# Supplementary Note: Substitutions in a Minibinder Against a Bacterial DUF1697 Domain-Containing Protein

## Target and site

The target is a bacterial DUF1697 domain-containing protein, possibly one domain of a longer chain.

Target sequence: MTRYAALLRGIAPMNPNMTNDKLRGVFTGLGFEAVASVVSSGNIVFRTAETDPAELEDRIQQGLNQELGIPGGTILRDYDELRALLDSDPFEGLTHGRGTYLTATFLKSTSTEPIELPENPDPLTRVVGYDPAARVFLFVVDNSTPRTPDFMAWLERTYGKDITTRTWLTVQRVVKKMEAIG

The site combines several loops with neighboring strands and helices. Target residues Pro13, Met14, Tyr101, Val141, Pro149, Phe151 and Met152 offer nonpolar or aromatic surface. Around them lie polar and charged groups, including Arg98, Arg166, Thr167, Thr170 and Arg173, with exposed loop backbone at Gly10, Ser41, Asn143 and Pro146.

The binder is a 94-residue helical minibinder.

Starting design, the first template: GEEEFIKELKSYNSSEVLKFAKKLLEELQDSSDPTDDQVKKLLAFLDYVSKKYLKDEKLKKKVVKLKKKIKKANIDHNIFKMKKYMKKVIKLLQ

Predicted complex (target, then binder):
């Protein structure tokens, strides 16, 4: 059995059709085991015997669209990928905070785009790098002012719908939940 | 709950409305993922402002547009844009 985290695009927590209960219902209806939610921003963990992430991403997205009318994307990571990412400690010495806002942008399993890091995306953003094993871009952002960094717009122009962003705190919570269902 | 929150908002004078808007912006700046309660409170506040508090139709329309942008930013996991648009709401309330 493989543990997965589904990082869903386009979840509006206030939409009554996108509640955690309804999201979990779609996953349970697809036959996945130990289905659980992590916060309300579209993070669902589960177990399955299936091992093809691209096929799983497509099935989940079709299920969400058919059952709930959610047209966004689905990006999966397995437990081994995320555990290894956390163990690599890519933000060593930093704690998530206003001046050190830690972000991870995950790339969809089917993306074939060449990996490019944004060059000097803006003065607020330090590019940590890209982790090819977890297929994730990592940034440290100065969130202490009301100014808006440009790095997310750059990533969206380059990778379109094939990415989704989470805070490092959420990634840690997802892994903790995956361990709890283990 | 939400009903108690809306009742409280209805009792606010203009100084209290502005102070509350600034408090919501401060909470977005405090470095955690917005919780469901924070987002719900923020959106309910923007509904109150645009539907009940403001009287100028041009300002109402601007707040409605900003609320839509804040909802989109939250869906996109972009707290930086949520802060940007909330700051614009605060300018309209001044």
């Amino acid at each position: 059995m493989t543990r997965y985290a589904a990082l869903l695009r386009g979840i509006a927590p206030m939409n009554p059709n996108m509640t955690n209960d309804k999201l979990r219902g779609v996953f349970t209806g697809l036959g996945f085991e130990a289905v659980a939610s992590v916060v309300s921003s579209g993070n669902i963990v589960f177990r399955t015997a299936e091992t093809d992430p691209a096929e799983l991403e497509d099935r989940i997205q079709q299920g969400l669209n058919q059952e709930l009318g959610i047209p966004g994307g689905t990006i999966l990571r397995d437990y081994d990928e995320l555990r290894a990412l956390l163990d690599s400690d890519p933000f060593e010495g930093l704690t998530h905070g206003r001046g050190t806002y830690l972000t991870a942008t995950f790339l969809k399993s089917t993306s074939t785009e060449p990996i490019e890091l944004p060059e000097n995306p803006d003065p607020l953003t330090r590019v940590v790098g890209y982790d090819p094993a977890a297929r994730v871009f990592l940034f440290v952002v100065d969130n202490s002012t009301p100014r808006t960094p440009d790095f997310m717009a750059w990533l969206e122009r380059t990778y379109g719908k094939d990415i989704t962003t989470r805070t490092w705190l959420t990634v840690q919570r997802v892994v903790k939940k995956m361990e709890a269902i283990g | 709950g939400e009903e108690e929150f809306i009742k409280e908002l209805k009792s606010y004078n203009s100084s209290e409305v502005l102070k509350f808007a600034k408090k919501l912006l401060e909470e977005l700046q405090d470095s955690s993922d917005p919780t469901d309660d924070q987002v719900k409170k923020l959106l309910a506040f923007l509904d109150y402002v645009s539907k009940k508090y403001l009287k100028d139709e041009k300002l109402k329309k601007k707040v409605v547009k900003l609320k839509k942008k804040i909802k989109k930013a939250n869906i996109d996991h972009n707290i930086f844009k949520m802060k940007k648009y909330m700051k614009k709401v605060i300018k309209l309330l001044q």

All structures and binding outcomes here are computational estimates; none has been measured. Each candidate is compared with the template, the best design so far, which changes only when a candidate is predicted to surpass it.

## Phenylalanine 80 to lysine

It seems that the phenylalanine 80 to lysine variant binds the target far less strongly than the template, by prediction, so the template stays. In the template, binder Phe80, on helix 5, packs against target Tyr101, Val141, Asn143, Pro149, Phe151 and Met152. With Lys80 the model finds no dependable placement. A likely reason is that a charged side chain suits this largely nonpolar surface poorly.

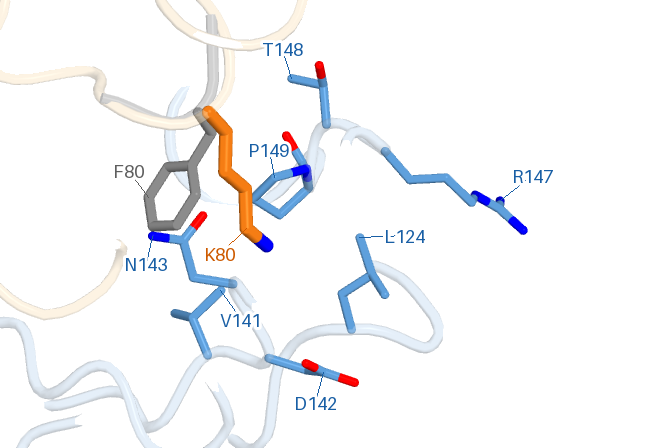
Binder Phe80 (gray) and Lys80 (orange), with the variant laid onto the earlier pose, near target residues (blue) including Val141, Asn143 and Pro149. These views use one predicted model apiece and draw its polar contacts as dashes; the discussion ignores those that don't recur across predictions.

## Aspartate 30 to lysine, asparagine 74 to valine, asparagine 78 to serine, lysine 83 to threonine

Here the four substitutions together keep predicted binding about steady, and the template is retained. Lys30 loses the salt bridge that Asp30 makes with target Arg98, Ser78 loses packing on Met152, and Thr83 loses hydrogen bonds to Asn143 and to the backbone of Asn143 and Thr145. In return, Val74 packs on Pro13, binder Gln29 hydrogen-bonds to the backbone of Asn143, Lys71 packs on Met14, and Ile75 forms a backbone-to-backbone hydrogen bond with Gly10. Gains and losses may offset each other, but the separate effects cannot be told apart.

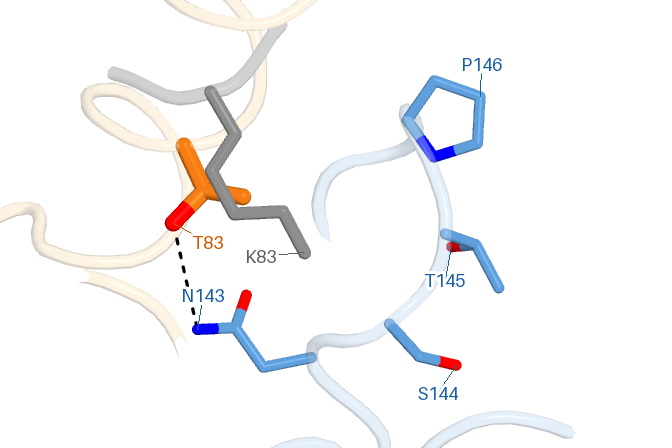
Lysine 83 to threonine on the binder, near target residues Asn143, Ser144, Thr145 and Pro146.

## Aspartate 33 to asparagine

With aspartate 33 to asparagine, the binder may well bind the target much less avidly, according to the model; the template is unchanged. Asp33, in the loop before helix 3, hydrogen-bonds to target Thr167 and Thr170 and packs on Thr167. Asn33 keeps only the bond to Thr170, although binder His77 gains one to the backbone of Ser41. Since the two side chains are nearly equal in size, the lost negative charge probably matters.

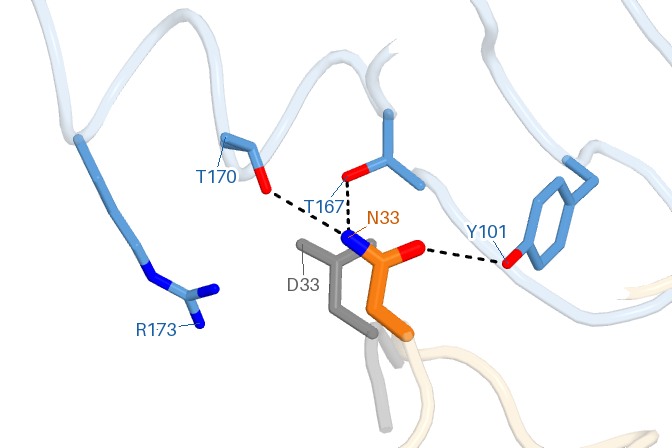
Aspartate 33 to asparagine on the binder, near target residues Tyr101, Thr167, Thr170 and Arg173.

## Glutamine 29 to lysine

In comparison to the template, the binder carrying glutamine 29 to lysine shows a large predicted loss of affinity for the target, and it is not adopted. Gln29, on helix 2, lies against target Arg98. The Lys29 model gives no reliable interface to read. The new positive charge probably repels the arginine beside it, where neutral glutamine does not.

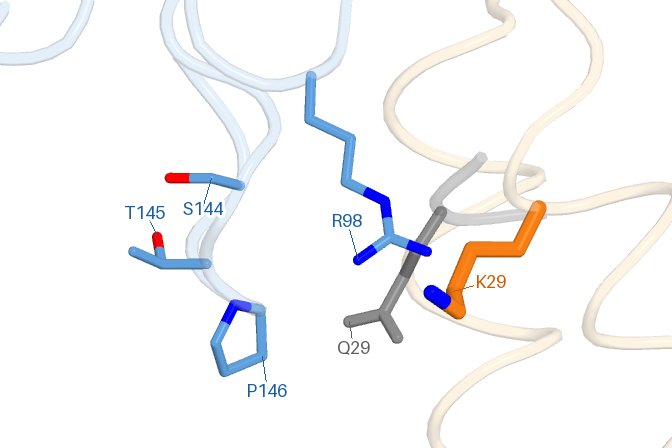
Glutamine 29 to lysine on the binder, near target residues Arg98, Ser144, Thr145 and Pro146.

## Glutamate 26 to tyrosine

Flag on glutamate 26 to tyrosine: a possible large affinity loss, as modelled, leaving the template in place. Glu26, on helix 2, forms a salt bridge with target Arg98. Tyrosine is larger and aromatic but carries no negative charge to pair with that arginine, which may explain why the predicted complex becomes uncertain.

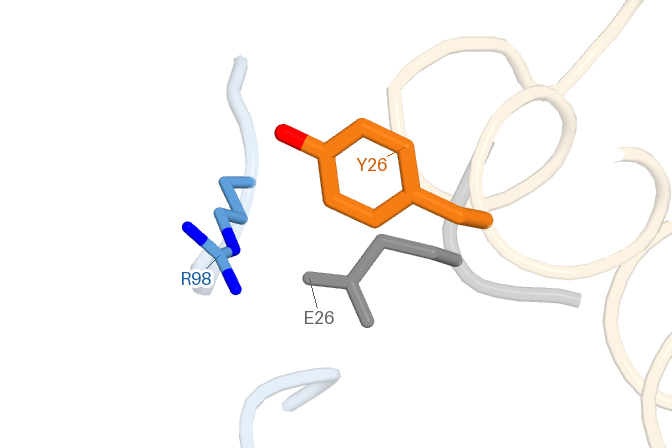
Glutamate 26 to tyrosine on the binder, near target residue Arg98.

## Phenylalanine 80 to valine

If phenylalanine 80 to valine is applied to the binder, binding is predicted to go down sharply, so the template stands. Valine remains nonpolar, unlike the lysine tried earlier, yet the model again cannot settle the binder on the site. Valine is smaller and lacks an aromatic ring, so it probably fills too little of the space Phe80 occupies beside Tyr101, Val141, Pro149, Phe151 and Met152.

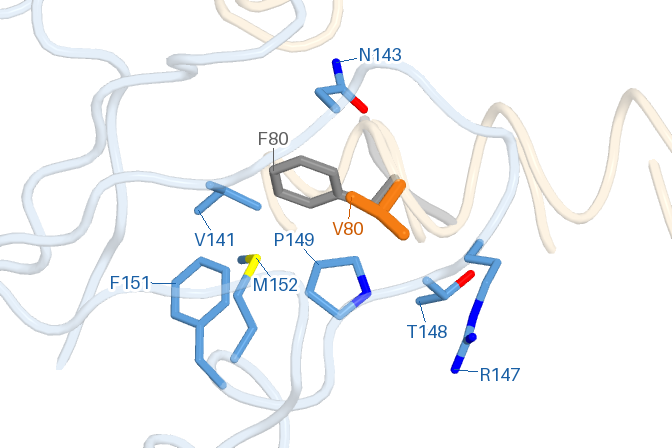
Phenylalanine 80 to valine on the binder, laid onto the earlier pose, near target residues including Val141, Pro149, Phe151 and Met152.

## Glutamine 29 to arginine

It seems that the glutamine 29 to arginine variant binds the target far less strongly than the template, again by prediction, and it is set aside. Arg29 places a positive charge near target Arg98, as Lys29 does, and its interface is equally unresolved. Repulsion between like charges is a plausible reason for both results.

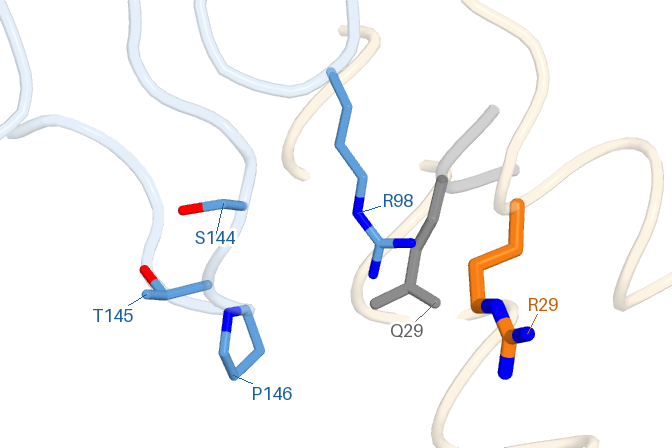
Glutamine 29 to arginine on the binder, near target residues Arg98, Ser144, Thr145 and Pro146.

## Lysine 84 to phenylalanine

Here lysine 84 to phenylalanine keeps predicted binding about steady, and the template is not replaced. Lys84, on helix 5, makes only slight contact with target Thr148, whereas Phe84 packs on both Pro146 and Thr148. Elsewhere, binder Asp36 now packs on Ser40 and Lys40 on Pro13. The contacts do not explain why this extra packing brings no predicted gain.

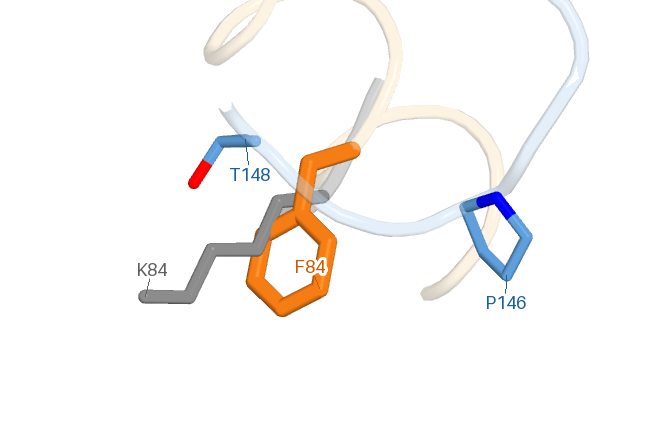
Lysine 84 to phenylalanine on the binder, near target residues Pro146 and Thr148.

## Glutamate 26 to leucine

With glutamate 26 to leucine, the binder may well bind the target much less avidly, the prediction suggests, and the template remains. Leucine is closer to glutamate in size than tyrosine is, but it too is uncharged and cannot form the salt bridge with target Arg98. That missing charge is the likeliest common reason, though the model offers no trustworthy contacts for Leu26.

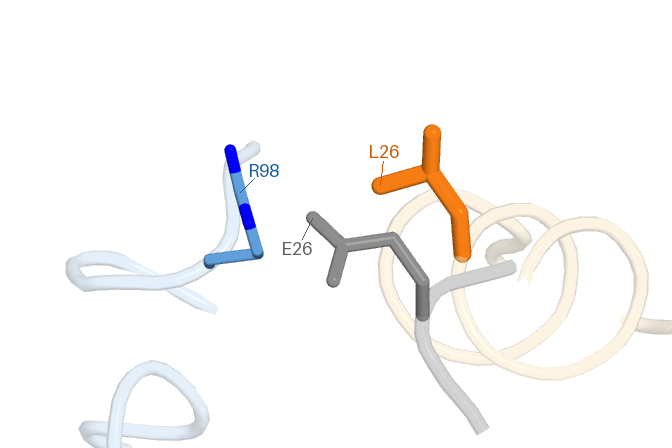
Glutamate 26 to leucine on the binder, near target residue Arg98.

## Histidine 77 to glutamine

In comparison to the template, the binder carrying histidine 77 to glutamine shows a large loss of predicted affinity for the target, and the template is kept. His77, in the loop between helices 4 and 5, hydrogen-bonds to target Arg166 and packs on it. Glutamine can also hydrogen-bond but has no aromatic ring, so the ring may be what matters. No firm pose is available to test this.

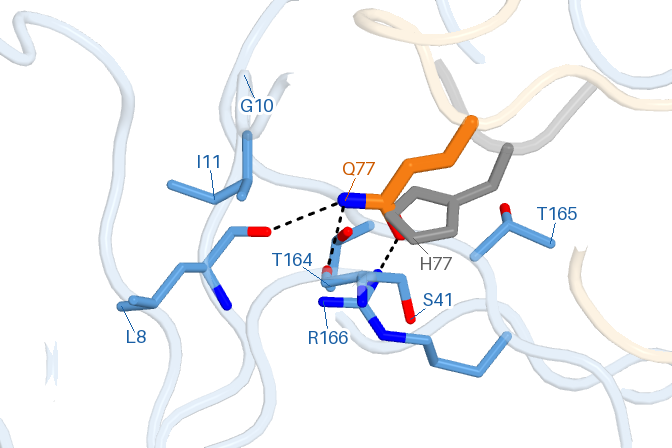
Histidine 77 to glutamine on the binder, near target residues including Leu8, Gly10, Ser41 and Arg166.

## Isoleucine 75 to methionine

Flag on isoleucine 75 to methionine: a possible affinity gain, by prediction, and the candidate becomes the new template. Both side chains, on helix 4, pack on target Gly10 and Ala12. With Met75, a backbone-to-backbone hydrogen bond to Gly10 appears. Binder Asp36 also packs on Ser40, Lys40 on Pro13, and His77 hydrogen-bonds to the backbone of Leu8. Methionine's longer, unbranched side chain may suit this small-residue surface better.

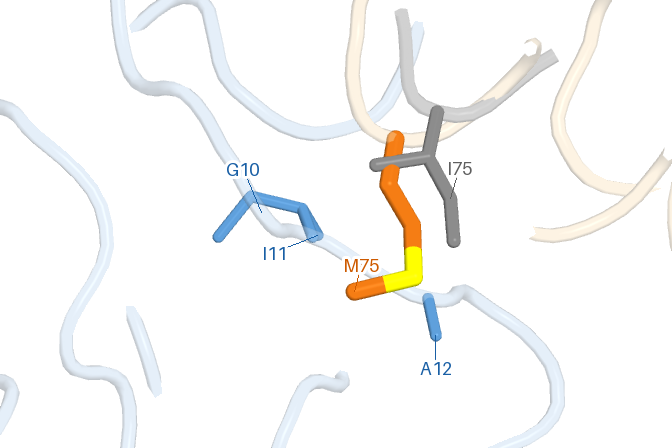
Isoleucine 75 to methionine on the binder, near target residues Gly10, Ile11 and Ala12.

## Glutamate 26 to glutamine, leucine 28 to valine, serine 32 to threonine, isoleucine 79 to asparagine

If these four substitutions are applied to the binder together, binding is expected to go down sharply, so the Met75 template stays. In that template, Glu26 pairs with target Arg98, Ser32 packs on Thr167 and Leu169 and hydrogen-bonds to Arg173, Ile79 packs on Tyr101, and Leu28 makes slight contact with Tyr101. None of the replacements has a dependable modelled contact. Losing the charge at 26 may contribute, as with tyrosine and leucine there, but the combination isolates no single cause.

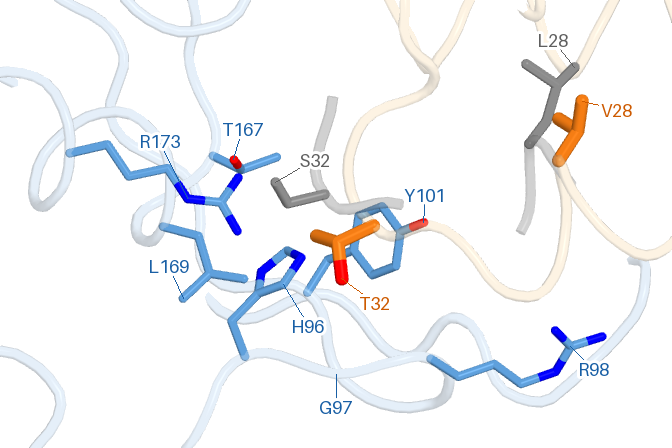
Serine 32 to threonine and leucine 28 to valine on the binder, laid onto the earlier pose, near target residues including Arg98, Tyr101, Thr167 and Arg173.

## Lysine 87 to arginine

It seems that the lysine 87 to arginine variant binds the target more strongly than the template, by prediction, and it is carried forward alongside Met75. Lys87, on helix 5, only grazes target Thr145 and Pro146. Arg87 packs on Pro146 and hydrogen-bonds to its backbone, while binder Gln29 no longer packs on Arg98. The positive charge is kept, so arginine's larger, hydrogen-bond-rich end group probably accounts for the better contact.

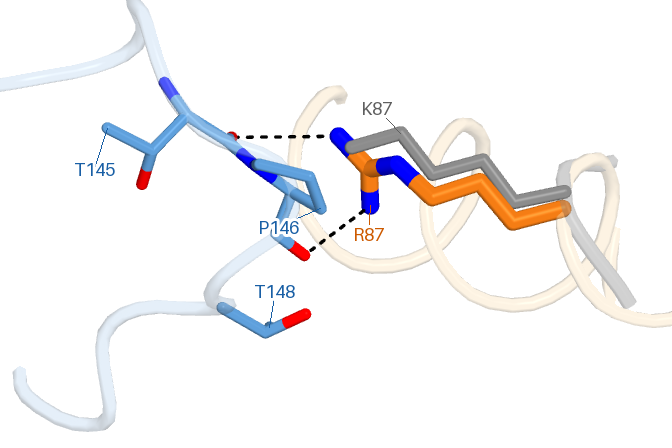
Lysine 87 to arginine on the binder, near target residues Thr145, Pro146 and Thr148.

## Phenylalanine 80 to leucine

Here phenylalanine 80 to leucine is predicted to lower binding greatly, and the template is unchanged. Leucine is nonpolar and bulkier than valine, yet the modelled interface is still not convincing. What leucine, valine and lysine all lack is the aromatic ring that Phe80 sets against target Tyr101, Val141, Pro149, Phe151 and Met152, which is a reasonable explanation for the shared result.

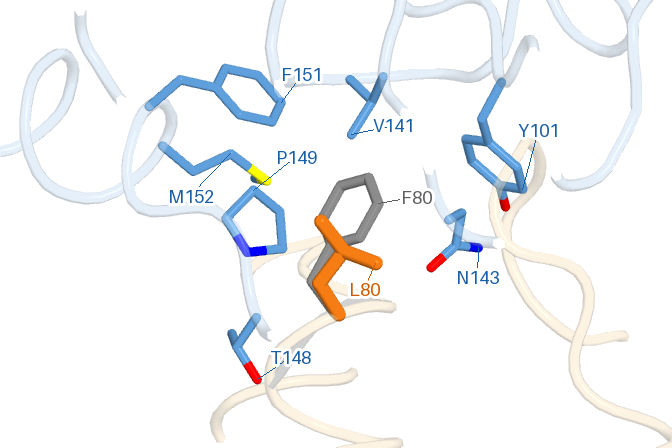
Phenylalanine 80 to leucine on the binder, laid onto the earlier pose, near target residues including Tyr101, Val141, Phe151 and Met152.

## Phenylalanine 80 to glycine

With phenylalanine 80 to glycine, the binder may well bind the target much less avidly, on the model's estimate, and the template holds. Glycine removes the side chain entirely, leaving nothing to cover the nonpolar target surface. The loss of packing is the probable reason, and again no dependable pose emerges.

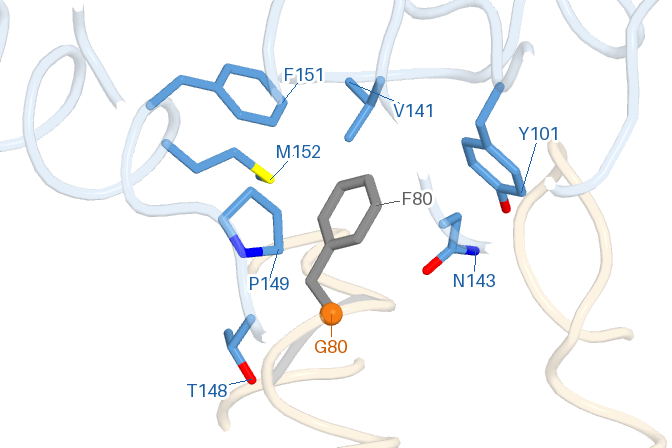
Phenylalanine 80 to glycine on the binder, laid onto the earlier pose, near target residues including Tyr101, Val141, Phe151 and Met152.

## Valine 39 to isoleucine, leucine 43 to phenylalanine, glutamate 57 to lysine, asparagine 74 to threonine

In comparison to the template, the binder carrying these four substitutions shows a gain in predicted affinity for the target, and all four are carried forward. On helix 3, Ile39 still packs on target Pro13 and Phe43 on Met14. On helix 4, Thr74 touches Ile11 and Pro13 only lightly, as Asn74 does, and residue 57 has no steady target contact either way. The Asp30 backbone now hydrogen-bonds to Tyr101, Pro34 forms a backbone-to-backbone hydrogen bond with Ser41, and Thr35 packs on Val39. Asp30 loses its salt bridge with Arg98, and Asp36 its contacts with Ser40 and the Ser41 backbone. Larger nonpolar side chains at 39 and 43 may help, but the gain cannot be assigned to any one change.

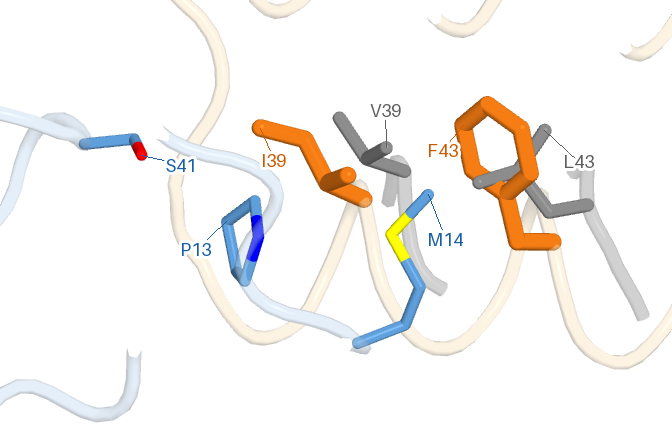
Valine 39 to isoleucine and leucine 43 to phenylalanine on the binder, near target residues Pro13, Met14 and Ser41.

## The resulting design

The best design is this last candidate, combining Ile39, Phe43, Lys57, Thr74, Met75 and Arg87. It is predicted to bind far better than the starting design, with a confidently modelled interface.

Final design: GEEEFIKELKSYNSSEVLKFAKKLLEELQDSSDPTDDQIKKLFAFLDYVSKKYLKDKKLKKKVVKLKKKIKKATMDHNIFKMKKYMRKVIKLLQ

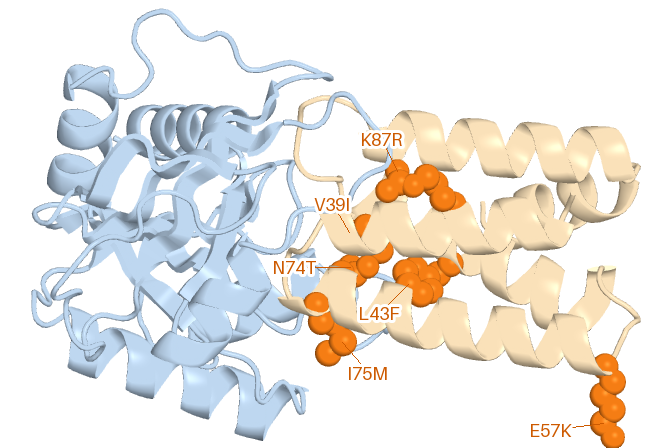
The whole final complex, with the target in pale blue, the binder in pale orange, and side chains that differ from the start as orange spheres.

## What this target wants from a binder

The predictions favor a large aromatic side chain at binder position 80, against target Tyr101, Val141, Pro149 and Phe151. Lysine, valine, leucine and glycine all fare far worse there. They also favor a negative charge at 26, facing Arg98: tyrosine and leucine are each poorly predicted, and glutamine fails within a combination. Nearby, position 29 should avoid positive charge. Its direct packing on Arg98 seems dispensable, since the improved Arg87 candidate lacks it.

Aspartate at 33 is preferred over asparagine beside Thr167 and Thr170, and histidine at 77 over glutamine beside Arg166. Methionine at 75 suits Gly10 and Ala12, and arginine at 87 suits Pro146 and its backbone. Isoleucine at 39 and phenylalanine at 43 fit Pro13 and Met14, but their individual value remains unproven because they arrived together with other changes. More contact is not always rewarded: phenylalanine at 84 adds packing without a predicted gain.